The target was an SRPBCC domain-containing protein from Caulobacteraceae.

Target sequence: MAVKIEHRIGIAAPANIIWEVMFDVSAWTQWSAIYAEATGEVRFGGSLALTLALPDHPPRPVKATILDWTPDEAIHWKTKGFLMETTRYLEIEKLAETGCLFSNGEIFSGFGTRYLSRSRLRDLREGYGALGEGLKARAEALWRARADEPALAL

Starting binder sequence: MEFTPEELEEAFEEFVDAVEFITGGNIESLSPEQLAEMWRNLLEARRRRRPRWQRLRQRRRRRFRRRRRRRR

Predicted starting complex, target first:
């Protein structure tokens, strides 16, 4: 039995620029809206230590294990809860040289999913929406700044 | 492996939304050729990722979810 939440947003930037922002875990506190603390590295077998800070909820520590990652495309990690595992994902789908579809979500599986309330899932999805908006804003700003540099414009 | 009609309908809805975000609501700024290329790129990205996502895509979002309507 599994539950999924997801938010999608279009980003007017190249996939590699979006990836650069997405890959720098220590900077997630600057744009992600929901991660008040973020340490660790995206690497095979790596771990992330995050603090999830949703509006009107106490901040919660999250320990994550990197499952899979592909430059310019995706980061997947696993978390654990009460009788439950999640797969959290950030994904980029390139549509054009400067236009991508960004998706981020979470899949909850295990017996403990029966204790997930609709309001909690809604608040998480809204938080993931804020993360998507933050990534869009930062990636598009970074791309505009670099598109004016001769060394990066090519 | 080919996409099912349901997969294509879902992808098309996501595509339209993505293009609106990318263009700031000005989809007319793109030529039909540009839109077709973006569509092909989305489908190619989804084909490349299908094996990795096959377990995740087995899930339904809700029990009473219907086949997606065709766009008109």
């Amino acid at each position: 039995m599994a539950v999924k939440i997801e938010h999608r947003i279009g980003i007017a930037a190249p996939a590699n620029i979006i990836w650069e922002v997405m890959f720098d875990v220590s900077a997630w506190t600057q744009w992600s809206a929901i991660y008040a603390e973020a340490t660790g590295e995206v690497r095979f077998g790596g771990s992330l230590a995050l603090t999830l800070a949703l509006p009107d909820h106490p901040p919660r520590p999250v320990k994550a294990t990197i499952l899979d990652w592909t430059p310019d495309e995706a980061i997947h990690w696993k978390t654990k809860g009460f009788l439950m595992e999640t797969t959290r994902y950030l994904e980029i789908e390139k549509l054009a040289e400067t236009g991508c579809l960004f998706s981020n979500g979470e899949i909850f599986s295990g017996f403990g999913t029966r204790y997930l309330s609709r309001s909690r899932l809604r608040d998480l999805r809204e938080g993931y929406g804020a993360l998507g908006e933050g990534l869009k804003a930062r990636a598009e700003a970074l791309w505009r700044a670099r598109a004016d540099e001769p060394a990066l414009a090519l | 492996m080919e996409f099912t009609p349901e997969e294509l309908e879902e992808a098309f809805e996501e595509f339209v939304d993505a293009v609106e975000f990318i263009t700031g609501g000005n989809i007319e700024s793109l030529s039909p050729e540009q839109l077709a290329e973006m569509w092909r790129n989305l489908l190619e990205a989804r084909r490349r990722r299908r094996p990795r996502w096959q377990r995740l895509r087995q899930r339904r979002r809700r029990r009473f979810r219907r086949r997606r309507r065709r766009r008109r």

All structures and all effects of mutations described here were predicted computationally, not measured.

## Step 1: E14R/L56S

Introducing E14R/L56S into the starting binder decreased predicted affinity sharply. Glu14, in the binder's first helix, had formed a salt bridge with target Arg8, and Leu56, in its second, had rested against target Ile107. The mutant could not be placed reliably on the target. Arginine probably repelled Arg8, although the small, polar serine may also have cost a hydrophobic contact.

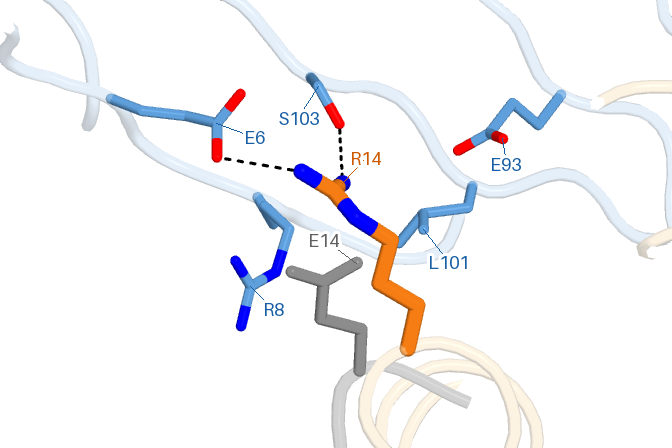
E14R with target Glu6, Arg8 and Leu101; in the close-ups, the old side chain is gray, the new one orange and target residues blue. Only one of the repeated predictions is pictured each time, with dashes for its possible hydrogen bonds; the text follows the consensus of the predictions, so the two can differ.

## Step 2: E10H/L42F

E10H/L42F also caused a large decrease in predicted affinity and left the binding mode uncertain. Binder Glu10 had supplied another salt bridge to target Arg8, which a mostly neutral histidine would replace poorly. Binder Leu42 had fitted against target Glu93 and Leu95, where a rigid aromatic ring may have been too bulky.

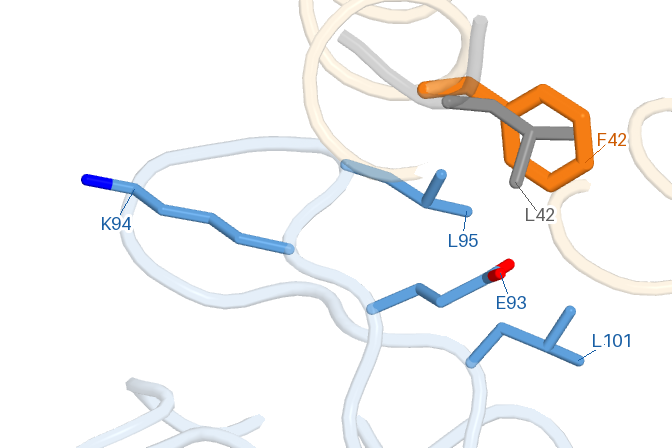
L42F beside target Glu93, Lys94, Leu95 and Leu101.

## Step 3: R48Y/W53F

With R48Y/W53F, predicted affinity decreased. On the binder's second helix, Arg48 had paired with target Glu73, and Trp53 had lain against target His76 and Tyr89. No dependable model of the new contacts emerged, but either the missing charge or the smaller aromatic surface could account for the loss.

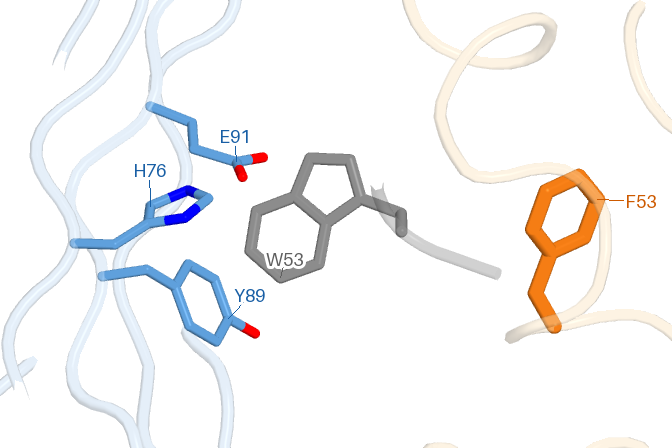
W53F superimposed on the parent complex, with target His76, Tyr89 and Glu91.

## Step 4: I22R/R59G

I22R/R59G greatly decreased predicted affinity, giving no well-defined complex. Binder Ile22 had nestled against target Gly10, Ala12, Gly99 and Cys100, a patch of small, uncharged residues that seemed ill suited to a long cation. Binder Arg59 had only grazed the target, but glycine there could have weakened the second helix.

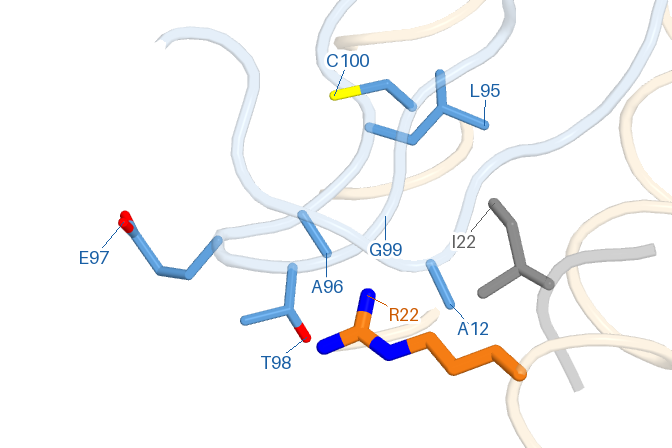
I22R superimposed on the parent complex, near target Ala12, Gly99 and Cys100.

## Step 5: E14D/R59W

E14D/R59W greatly increased predicted affinity, and this mutant became the parent sequence. Binder Asp14 kept the salt bridge and packing with target Arg8 but, unlike the longer glutamate, was not close to the negative charge of target Glu6. Binder Trp59 made contact with target Leu67 and Lys78.

Elsewhere, binder Arg49 gained a salt bridge to target Glu6, while also nearing the like-charged Lys4, and binder Arg52 settled against target Ala74. Reduced repulsion at position 14 and added packing were both plausible contributors, and the two mutations could not be credited separately.

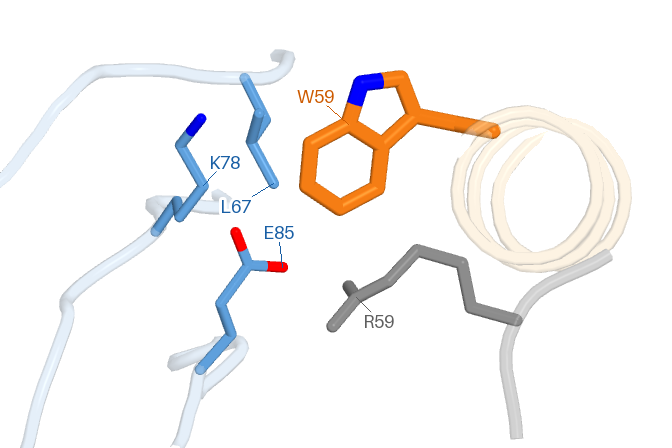
R59W near target Leu67, Lys78 and Glu85, with the old binder superimposed on the new complex.

## Step 6: L56I

L56I left predicted affinity essentially unchanged and was not retained. In the new parent, binder Leu56 had touched target Thr87, whereas isoleucine met target Asp68 and His76. The two hydrophobic isomers apparently offered packing of similar value.

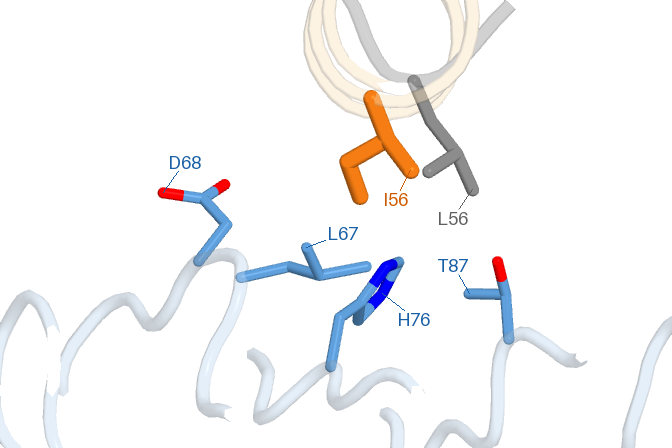
L56I among target Leu67, Asp68, His76 and Thr87.

## Step 7: L56I/R63M

Predicted affinity for L56I/R63M was about that of the parent sequence. Binder Ile56 contacted target His76, and binder Phe15 reached target Leu95. Replacing binder Arg63 removed a positive charge near target Lys78 and Lys80, but methionine found no lasting partner. That repulsion may have been minor, as it often is between flexible surface side chains.

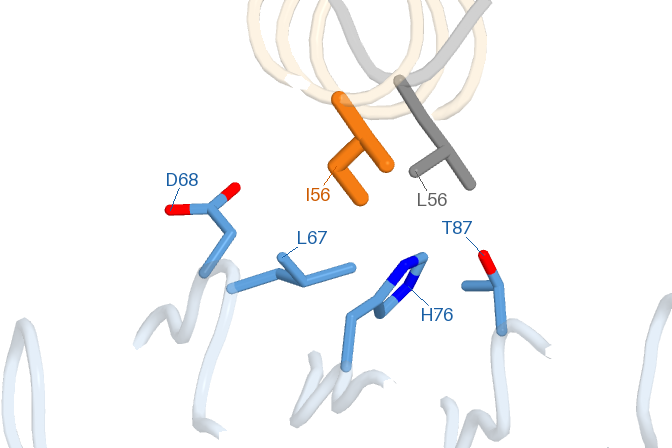
L56I in the double mutant, with target Leu67, Asp68, His76 and Thr87.

## Step 8: R66Q

R66Q made no appreciable difference to predicted affinity. The position lay in the binder's tail, where neither side chain engaged the target consistently. The contact between binder Trp59 and target Lys78 disappeared without evident cost.

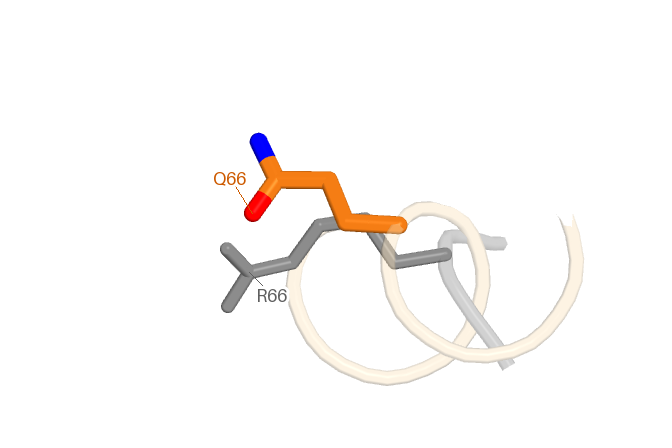
R66Q with the old binder superimposed on the new complex and no target residue nearby.

## Step 9: M38R/R60E

M38R/R60E produced a steep decrease in predicted affinity, and the binder's placement became unreliable. Met38, in the binder's second helix, had covered target Leu95, while binder Arg60 had merely brushed target Thr87 and Ser109. A charge against the nonpolar leucine seemed the likelier cause, though the charge reversal at position 60 could not be excluded.

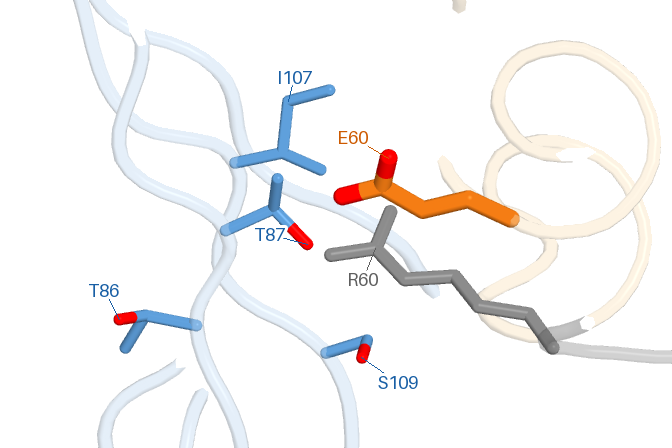
R60E superimposed on the parent complex, near target Thr87, Ile107 and Ser109.

## Step 10: D14E/F64R

D14E/F64R decreased predicted affinity. The restored binder Glu14 still paired with target Arg8, binder position 64 had no persistent contact before or after, and binder Arg52 even gained a salt bridge to target Asp68. The contacts therefore did not explain the decrease. It was consistent with a preference for aspartate at position 14, but the second mutation left this unproven.

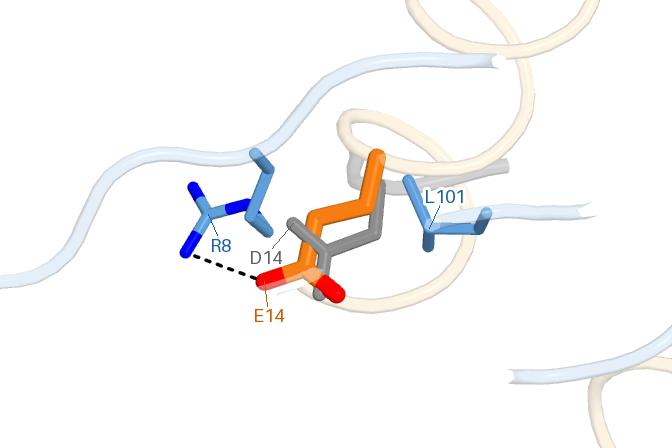
D14E next to target Arg8 and Leu101.

## Step 11: N41Q/R49Y

After N41Q/R49Y, predicted affinity decreased markedly, and no clear binding mode remained. Binder Asn41 had lain against target Leu95 and hydrogen-bonded to its backbone, and binder Arg49 had bridged target Glu6 and Glu91. Backbone hydrogen bonds demand precise geometry, so glutamine's extra methylene may have misplaced the amide. Tyrosine, being uncharged, could not replace the salt bridges.

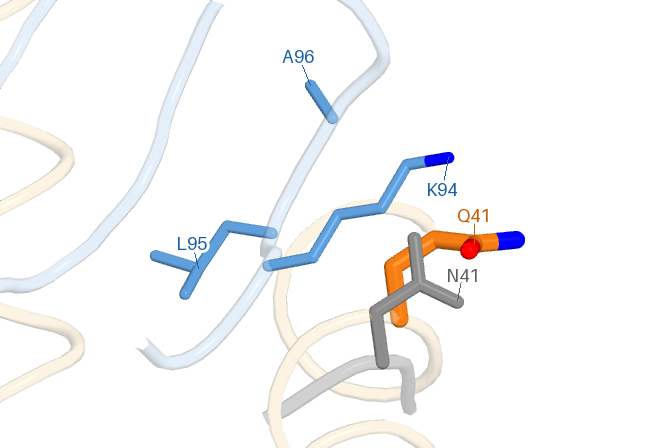
N41Q superimposed on the parent complex, beside target Lys94, Leu95 and Ala96.

## Step 12: E37D

E37D was neutral for predicted affinity. Both acids at this binder position only skimmed target Leu95, so shortening the side chain while keeping its charge presumably disturbed little.

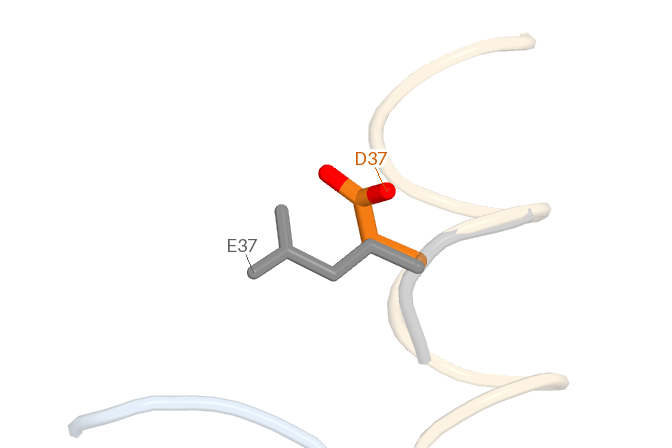
E37D, with no target residue close enough to be drawn.

## Step 13: N41D/R49D

N41D/R49D strongly decreased predicted affinity and yielded no trustworthy structure of the complex. At binder position 41, aspartate preserved asparagine's size but lacked its side-chain hydrogen-bond donor, which the backbone of target Leu95 may have required. At position 49, it would have faced the like charges of target Glu6 and Glu91. As in step 11, the two effects could not be separated.

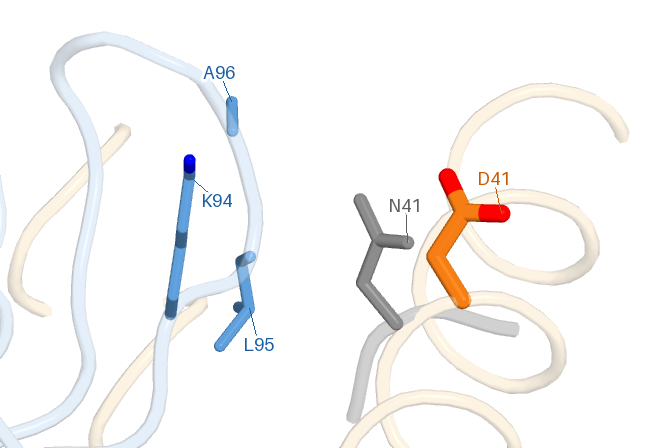
N41D superimposed on the parent complex, beside target Lys94, Leu95 and Ala96.

## Step 14: Q54A/L56I

With Q54A/L56I, predicted affinity held steady. Binder position 54 made no stable contact as either residue, and position 56 exchanged target Thr87 for Ile107. Its shifting partners across mutants suggested that position 56 had no specific pocket. Binder Trp59 again lost touch with target Lys78.

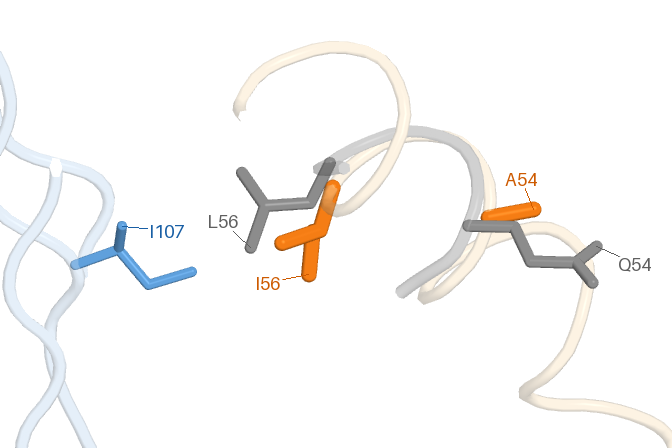
Q54A/L56I and target Ile107, with the old binder superimposed on the new complex.

## Step 15: F21D

The single mutation F21D gave a large increase in predicted affinity and was carried into the parent sequence. Phe21, in the binder's first helix, had leaned on target Ile9 and Gly10. Aspartate stayed against Gly10 and hydrogen-bonded to its backbone, while its own backbone formed a hydrogen bond with target Lys136.

The gain came despite the loss of a salt bridge between binder Arg52 and target Glu91, and of binder Trp59's contact with target Lys78. Glycine leaves a strand's backbone accessible, which may explain why a short hydrogen-bond acceptor suited this site better than an aromatic ring.

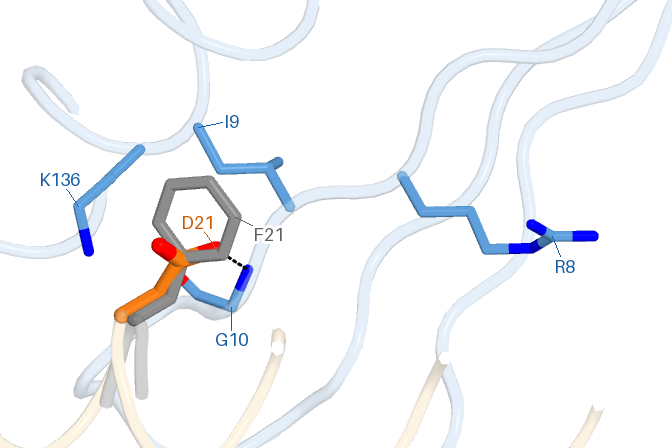
F21D with target Arg8, Ile9, Gly10 and Lys136.

## Step 16: A45Y/W53H

A45Y/W53H scarcely altered predicted affinity and was not kept. Binder Ala45 had touched only target Glu93, to which tyrosine added packing with Glu73 and Ile92 and a hydrogen bond to the Ile92 backbone. Binder Trp53 had contacted target His76, Tyr89 and Ile107 and hydrogen-bonded to Glu91, whereas histidine hardly reached Glu91. The binder also shifted, parting its Leu42 from target Glu93. Gains at one site may have offset losses at the other.

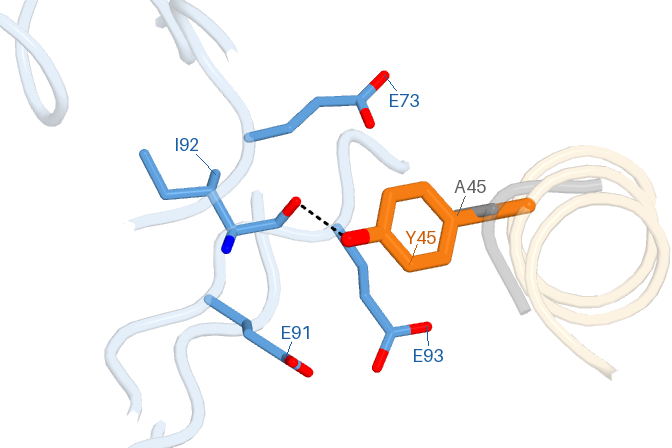
A45Y among target Glu73, Glu91, Ile92 and Glu93.

## Step 17: L56I/R68Q

L56I/R68Q left predicted affinity about where it was. Neither binder position 56 nor position 68, in the tail, held a regular contact in this parent or in the mutant. A new salt bridge from binder Arg52 to target Asp68 brought no apparent benefit.

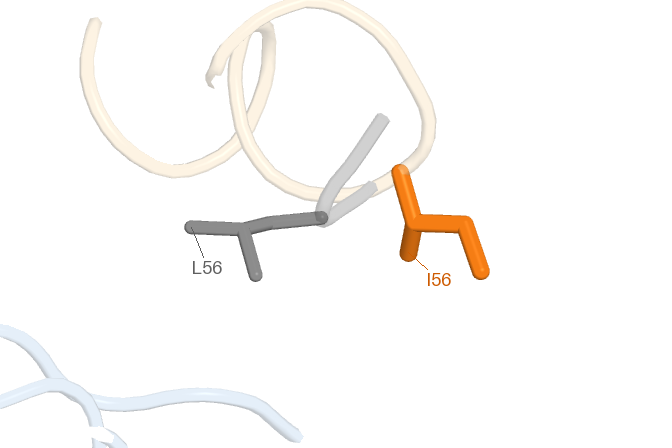
L56I with the old binder superimposed on the new complex and no target residue nearby.

## What the predictions favored

The best design arose in step 15 and carried E14D/F21D/R59W, with a predicted affinity far above that of the starting binder.

Final sequence: MEFTPEELEEAFEDFVDAVEDITGGNIESLSPEQLAEMWRNLLEARRRRRPRWQRLRQWRRRRFRRRRRRRR

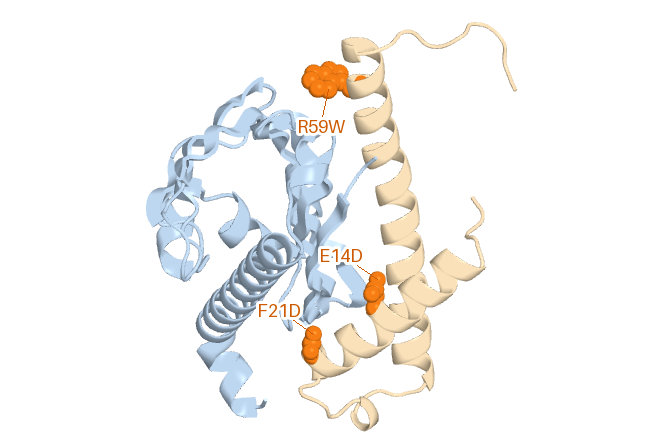
The final complex, with the target pale blue, the binder pale orange and the side chains introduced by E14D/F21D/R59W as orange spheres.

The predictions favored two helices laid against the target's strands. On the binder's first helix, acids at positions 10 and 14 paired with target Arg8, with aspartate probably preferable at 14. Aspartate at 21, bonded to the backbone of target Gly10, was the only improvement traced to a single mutation. Nonpolar binder residues completed this face, Ala18 against target Leu101 and Ile22 against the patch around target Gly10 and Cys100.

On the second helix, the favored binder surrounded target Leu95 with hydrophobic Met38 and Leu42 and the hydrogen-bonding Asn41. Its arginines at 46, 48, 49 and 52 matched the acidic surface of target Glu6, Glu73, Glu91 and Glu93, and its Trp53 offered a broad ring to target His76 and Tyr89. Binder Trp59 was not among the final design's main contacts, so its value remained uncertain. Binder positions 37, 54, 63, 66 and 68 tolerated the substitutions tried, and 56 accepted isoleucine.

Although the evidence came from paired mutations, the predictions argued against removing the acids facing target Arg8, putting charges at the binder's hydrophobic positions 22 and 38, enlarging its Leu42, altering its Asn41, or giving up the positive charges at 48 and 49.